# Side-chain swaps in a minibinder against a Bet v I/Major latex protein domain

The target was a Bet v I/Major latex protein domain-containing protein from Asteraceae.

Target sequence: MSGKISEEVEVKVSITEAWEVYSTLKLAMILQSELPHLYGVDILEGDGGVGTIIKVTPRPGVSVKPAFKERFTKIDHEKRVKEIEIIEGGYLDMGCTSYRITLEFMEKENEESSCILRVTVEYEANEDASFVTIKPLMNTLKFVNQYLQNNKT

Starting binder: MSREFRVKVGATMRIADFMQDKLPGLSPEMKREIEELKRVLESPTVTPAKVKAALRRLLKAARNNKPASPIINFLLNFLD

Computed backbone of the complex, before any changes:
């Protein structure tokens, strides 16, 4: 079976500032520095461009979801779209055959100090996929977005 | 207490310890609310509602501590 879940969230910094963080390793660095007690974050390959591989390891007692590796598969600076594929672990250990995240930044009409982030999860599974949820991802991104707002330059 | 909630209690305790030990600029009110949160987390009768109530008190106490509010909001969403 396959599924697609999308959610949008307002980001209270400029689209340029948000994109610079999300399109590079700066996002991973924020998670490493601000949430080290929840997750280990290791850059296994790459410099933040397409082909970068990151390993995310929940600390003991934090999550029932296994550790996972993600690969950056698309970074479109003109459209401000980033695609990430889970290549190992996580929901793939729980029954998914594929799991892809798309992050899309959109301008708000007549507003330069904020933007909209659309997060889309697309997945395929052999059988039951009721365990698939966007909530942990959205919670993490909302944290990052609040961090950016508090540290505007 | 479910396995999932026990995991969330443990994670919340780790973050409470982090805030107490590493977060700069803790007001006396914040210090009191962090200790109360830890007491709630250690209670044998802990529930999601009790943890969220303690987190909301801490969020209010943290209103002037910019690094704290995102962390506390993360925990509130984490418990949902």

All structures and outcomes here were computed, so they are plausible predictions that no measurement has checked.

## F74S

Binder Phe74, in helix 4, lay against target Leu38, Asn139 and Phe143, with a backbone hydrogen bond to Asn139. It was swapped for serine, and the predicted outcome was a large decline in binding from the start. The mutant could not be placed reliably on the target, probably because serine cannot replace the ring's broad nonpolar surface. Phe74 stayed.

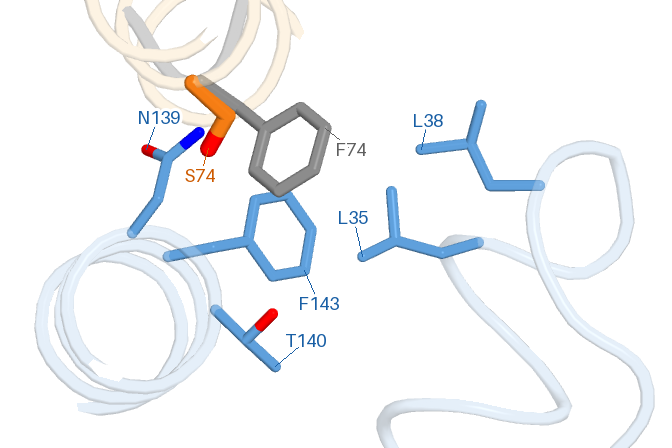
F74S laid onto the earlier design's pose, with the old side chain gray, the new one orange, and target Leu38, Asn139 and Phe143 among the blue residues. Each close-up shows one of several predicted models, with close polar atoms joined by dashes; the text goes by what most predictions agree on, which may be fewer bonds.

## I71L

Binder Ile71, also in helix 4, touched target Phe143. With I71L, predicted binding got better. Leucine touched the same ring, so the contacts did not explain the gain. This mutant became the best design so far.

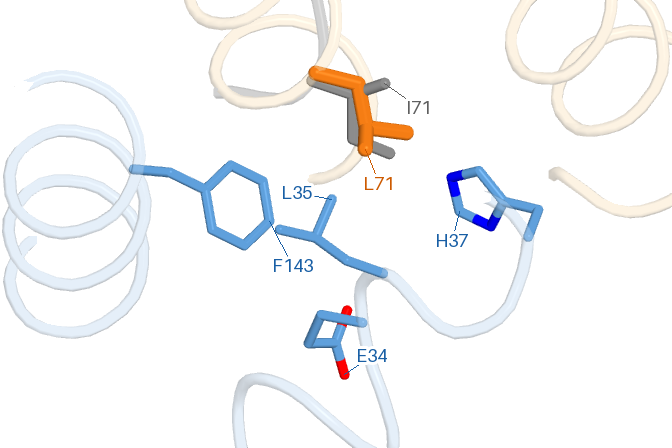
I71L with target Leu35, His37 and Phe143.

## I15Y

In helix 1, binder Ile15 rested against target His37 and Leu38. Mutant I15Y behaved in the model as a far poorer binder than the best design so far and was dropped. No dependable pose emerged, which may mean that tyrosine was too bulky here.

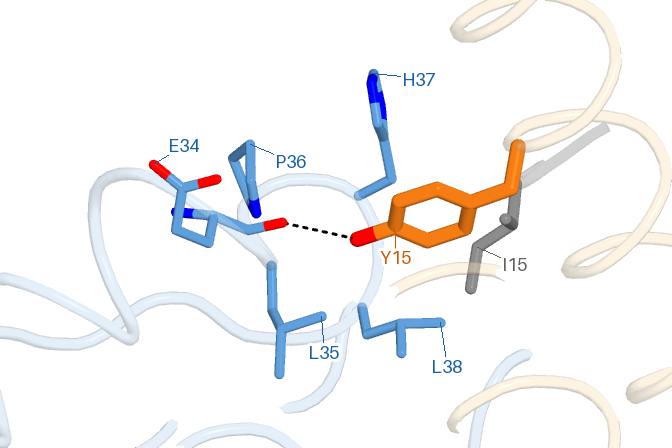
I15Y with target Pro36, His37 and Leu38.

## F74Y/D80F

Binder Phe74 still met target Leu38, Asn139 and Phe143, while the binder's terminal Asp80 only grazed target Lys135. According to the model, F74Y/D80F sharply decreased binding and left the pose uncertain. Burying tyrosine's hydroxyl may have been costly, but neither swap was tested alone. Both were discarded.

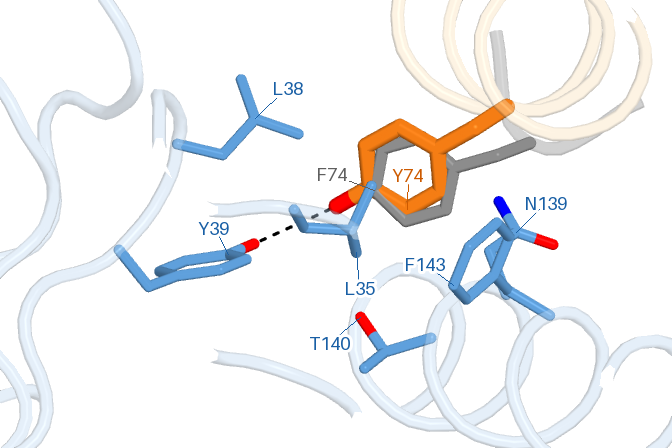
F74Y with target Leu38, Tyr39, Asn139 and Phe143.

## I15L

Binder Ile15, beside target His37 and Leu38, was swapped for leucine. The predicted outcome was essentially no change in binding. Leucine kept only the Leu38 contact, and its similar size and greasiness probably made it an even trade. The swap was not kept.

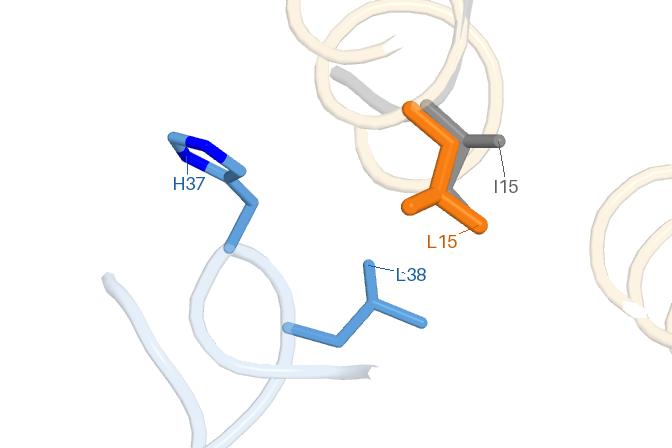
I15L with target His37 and Leu38.

## A11V

Binder Ala11, in helix 1, touched target Val62. When it came to A11V, modelled binding stayed about where it was. Valine reached target Leu38 as well as Val62, but binder Val7 lost touch with target Ser63, perhaps cancelling the gain. Alanine remained.

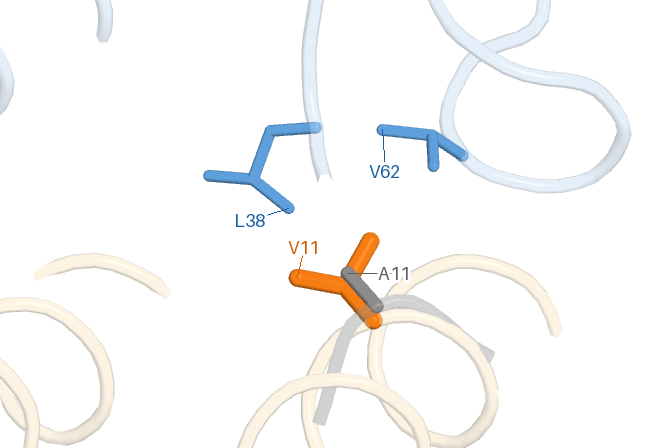
A11V with target Leu38 and Val62.

## K66L

Binder Lys66, in a loop, hydrogen-bonded through its backbone to target Asn150. Mutant K66L was predicted to be a weaker binder and was set aside. Its placement was too uncertain to read contacts from. Leucine has the same backbone groups, so the cost may have come from an altered loop shape or an exposed greasy side chain.

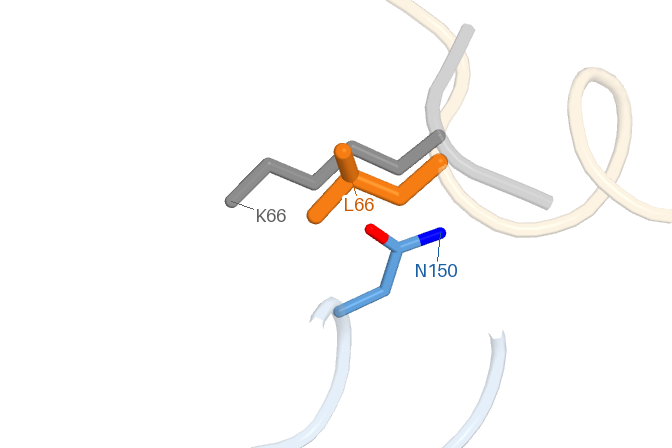
K66L with target Asn150.

## P70I

Binder Pro70, early in helix 4, sat against target Phe143 and Gln146. According to the model, P70I decreased binding, and no trustworthy pose was found. Proline's compact ring restricts the backbone and may have set how this helix met the target. Pro70 was retained.

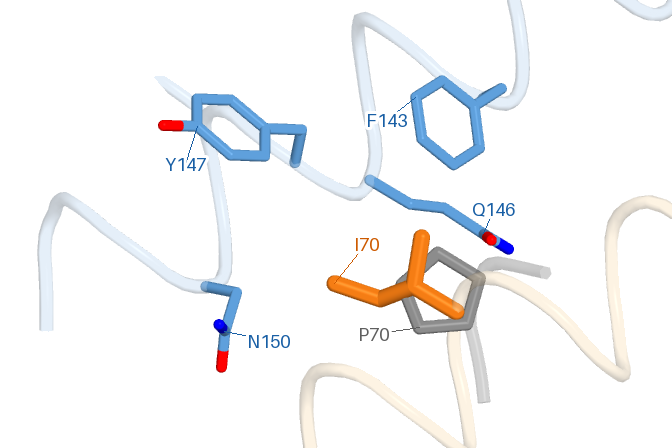
P70I with target Phe143, Gln146 and Tyr147.

## V7L/P67R

Binder Val7, in helix 1, touched target Val62 and Ser63, while binder Pro67, in helix 4, had no consistent partner. The pair of swaps V7L/P67R was made, and the predicted outcome was an improvement in binding.

Leu7 touched target Gly61, Arg67 formed a salt bridge with target Glu34, and binder Lys66 settled against target Asn150. The new charge pair is a plausible reason, though the two swaps cannot be separated. Both were carried forward.

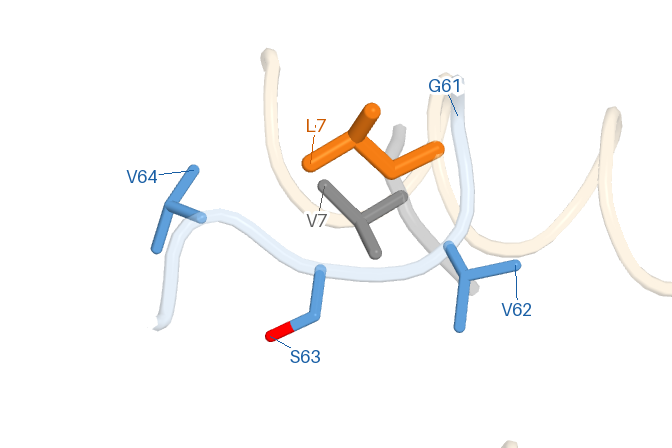
V7L with target Gly61, Val62 and Ser63.

## L71E

Binder Leu71 leaned on target Phe143. With L71E, predicted binding got much worse, and the swap was rejected. Glutamate still touched Phe143 and even hydrogen-bonded to target His37. That bond probably could not repay the cost of stripping water from a carboxylate in a nonpolar patch.

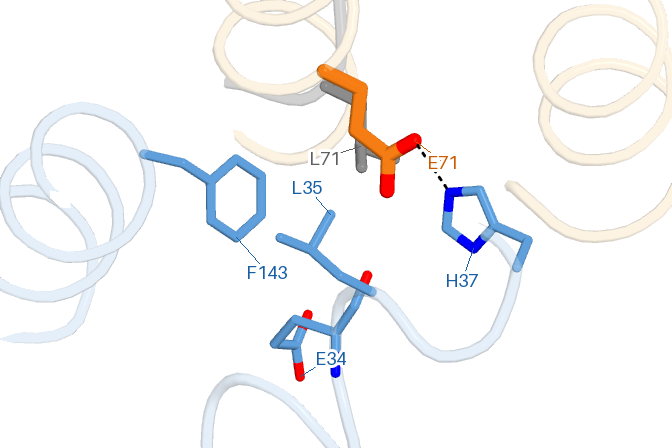
L71E with target Glu34, His37 and Phe143.

## L71I

L71I returned binder Leu71, still against target Phe143, to its starting identity. The mutant behaved in the model as an improved binder and became the best design so far.

Ile71 touched target Leu35 as well as Phe143. Binder Phe18 gained target Pro36 and binder Phe74 gained Leu35, while binder Leu7 lost target Gly61. Since leucine had been favored before V7L/P67R, the preferred shape here apparently depended on the rest of the binder.

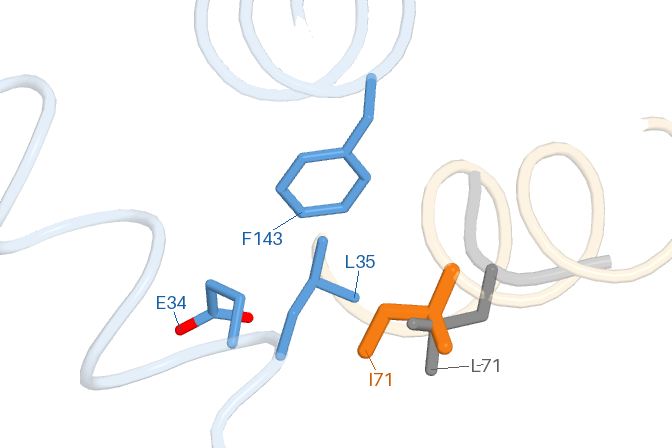
L71I with target Glu34, Leu35 and Phe143.

## F18S/F74T

Binder Phe18, in helix 1, covered target Glu34, Pro36 and His37, and binder Phe74 nestled among target Leu35, Leu38, Tyr39, Asn139, Thr140 and Phe143. According to the model, F18S/F74T greatly decreased binding, and it was dropped.

Ser18 touched and hydrogen-bonded to His37, but Thr74 only brushed Leu38 and Phe143. Binder Arg14 lost His37, and binder Ile71 lost Phe143. Lost aromatic packing was the likely cause, in line with F74S, although each swap's share is unknown.

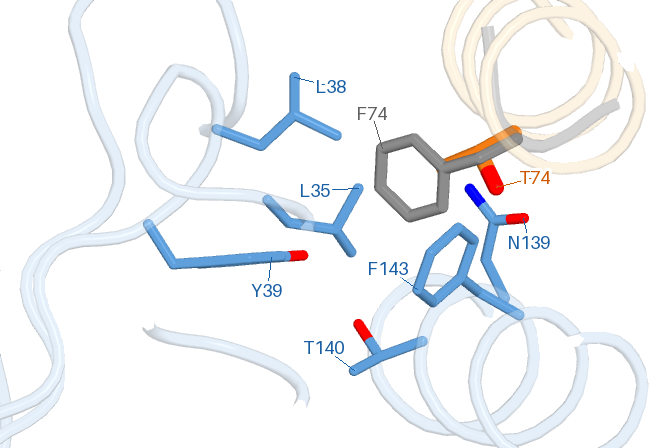
F74T with target Leu38, Asn139 and Phe143.

## F78Q

Binder Phe78, in helix 4, lay on target Gly61 and Val62. It was swapped for glutamine, and the predicted outcome was no real change in binding.

Gln78 hydrogen-bonded to the backbone of both residues and to target Asn139. Binder Ala11 gained Gly61, while binder Arg14 stopped packing against target His37. The polar bonds seemingly just made up for the lost packing, and Phe78 stayed.

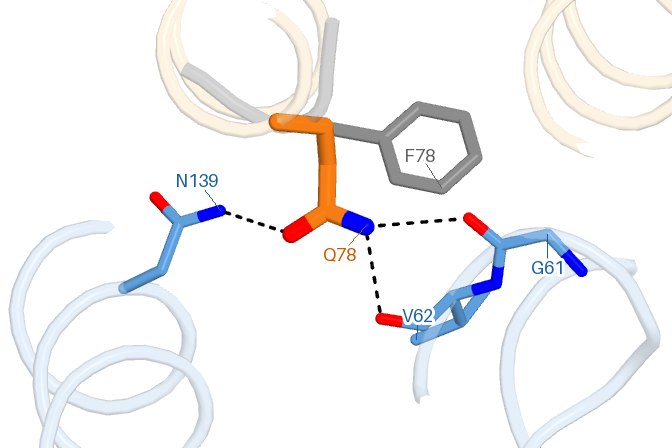
F78Q with target Gly61, Val62 and Asn139.

## R67K

Binder Arg67 paired with target Glu34. When it came to R67K, computed binding got worse, so arginine was kept. Lysine preserved the salt bridge and binder Ile15 gained target His37, but binder Arg14 lost His37 and binder Phe18 lost target Pro36. Charge alone seemed insufficient; arginine's longer reach and flat head may have positioned the binder better.

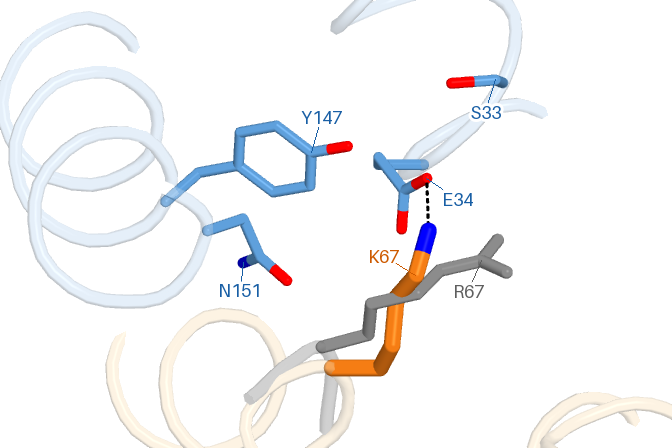
R67K with target Ser33, Glu34 and Tyr147.

## P70L

Binder Pro70 now touched target Phe143, Gln146 and Tyr147. Mutant P70L behaved in the model as a severely compromised binder and was discarded.

Leucine kept those partners, but contacts shifted along binder helix 1, and binder Lys66 lost its backbone hydrogen bond to target Asn150. Together with P70I, this suggested that proline's geometry mattered more than added hydrophobic bulk.

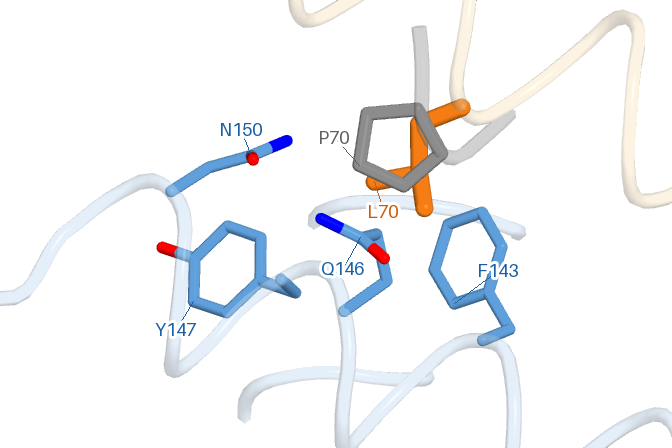
P70L with target Phe143, Gln146, Tyr147 and Asn150.

## I15S

Binder Ile15 at this point touched target Leu38. According to the model, I15S greatly increased binding, and it was carried forward.

Ser15 hydrogen-bonded to target His37, and binder Leu7 gained target Gly61, Val62 and Ser63. In exchange, binder Arg14 lost its bond to the His37 backbone, binder Phe74 lost target Leu35, and binder Phe78 lost Gly61. A small polar residue may have let helix 1 seat better, which also fits the neutral leucine and the disfavored tyrosine.

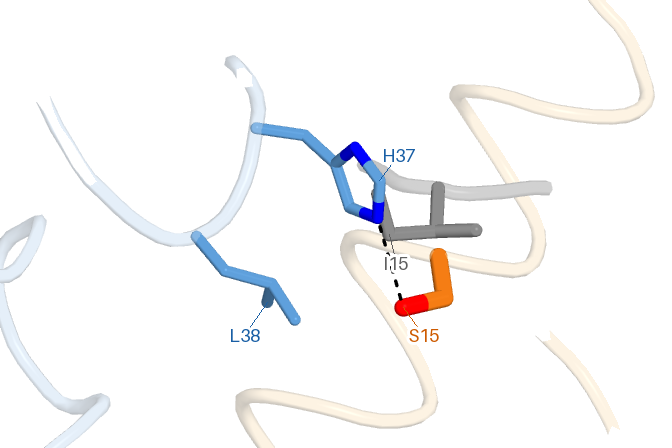
I15S with target His37 and Leu38.

## A11R/F18H

Binder Ala11 only skimmed target Leu38, while binder Phe18 covered target Glu34, Pro36 and His37. The swaps A11R/F18H were made, and predicted binding was about unchanged.

Arg11 lay against target Leu38 and Val62 and hydrogen-bonded to the Val62 backbone, while His18 kept Pro36 and His37. Binder Phe78 gained target Pro136 and Asn139, but binder Phe74 and Asn77 lost their hydrogen bonds to Asn139. Gains and losses probably balanced, and neither swap was kept.

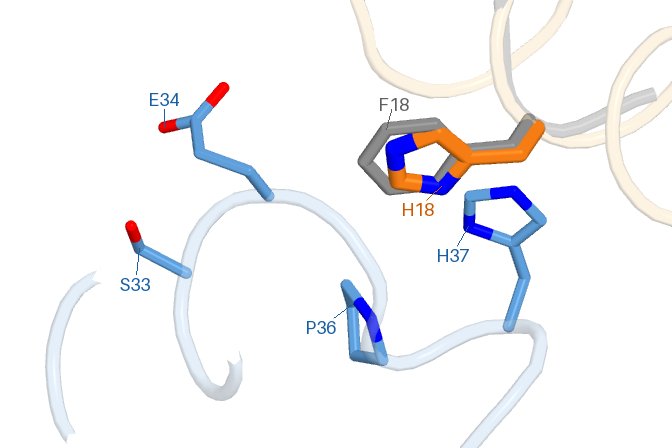
F18H with target Glu34, Pro36 and His37.

## V7L/I15S/P67R and what the target wants

The best design overall differed from the start by V7L/I15S/P67R. It was predicted to bind far better, with a confidently modelled interface.

Final binder: MSREFRLKVGATMRSADFMQDKLPGLSPEMKREIEELKRVLESPTVTPAKVKAALRRLLKAARNNKRASPIINFLLNFLD

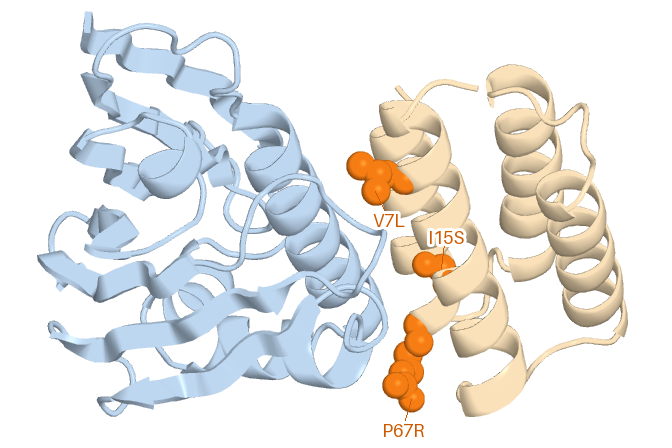
The final complex, with the target pale blue, the binder pale orange and the V7L/I15S/P67R side chains as orange spheres.

On binder helix 4, the predictions favor a nonpolar cluster around target Phe143: Phe74, a rigid Pro70 and an aliphatic residue at 71, with isoleucine preferred in the later background. Polar contacts flank it, from binder Arg67 to target Glu34, binder Lys66 and Ser69 to target Asn150, and binder Asn77 to target Asn139.

On binder helix 1, they favor a small hydrogen-bonding residue at 15 facing target His37, with a ring at 18 alongside. Binder Leu7 and Arg14 engage the target loop from Arg59 to Ser63. Binder positions 11 and 78 tolerated quite different side chains without a predicted gain.

The predictions argue against replacing binder Phe74 or Pro70, and against a bulky aromatic at 15, a negative charge at 71, leucine at 66 or lysine in place of Arg67.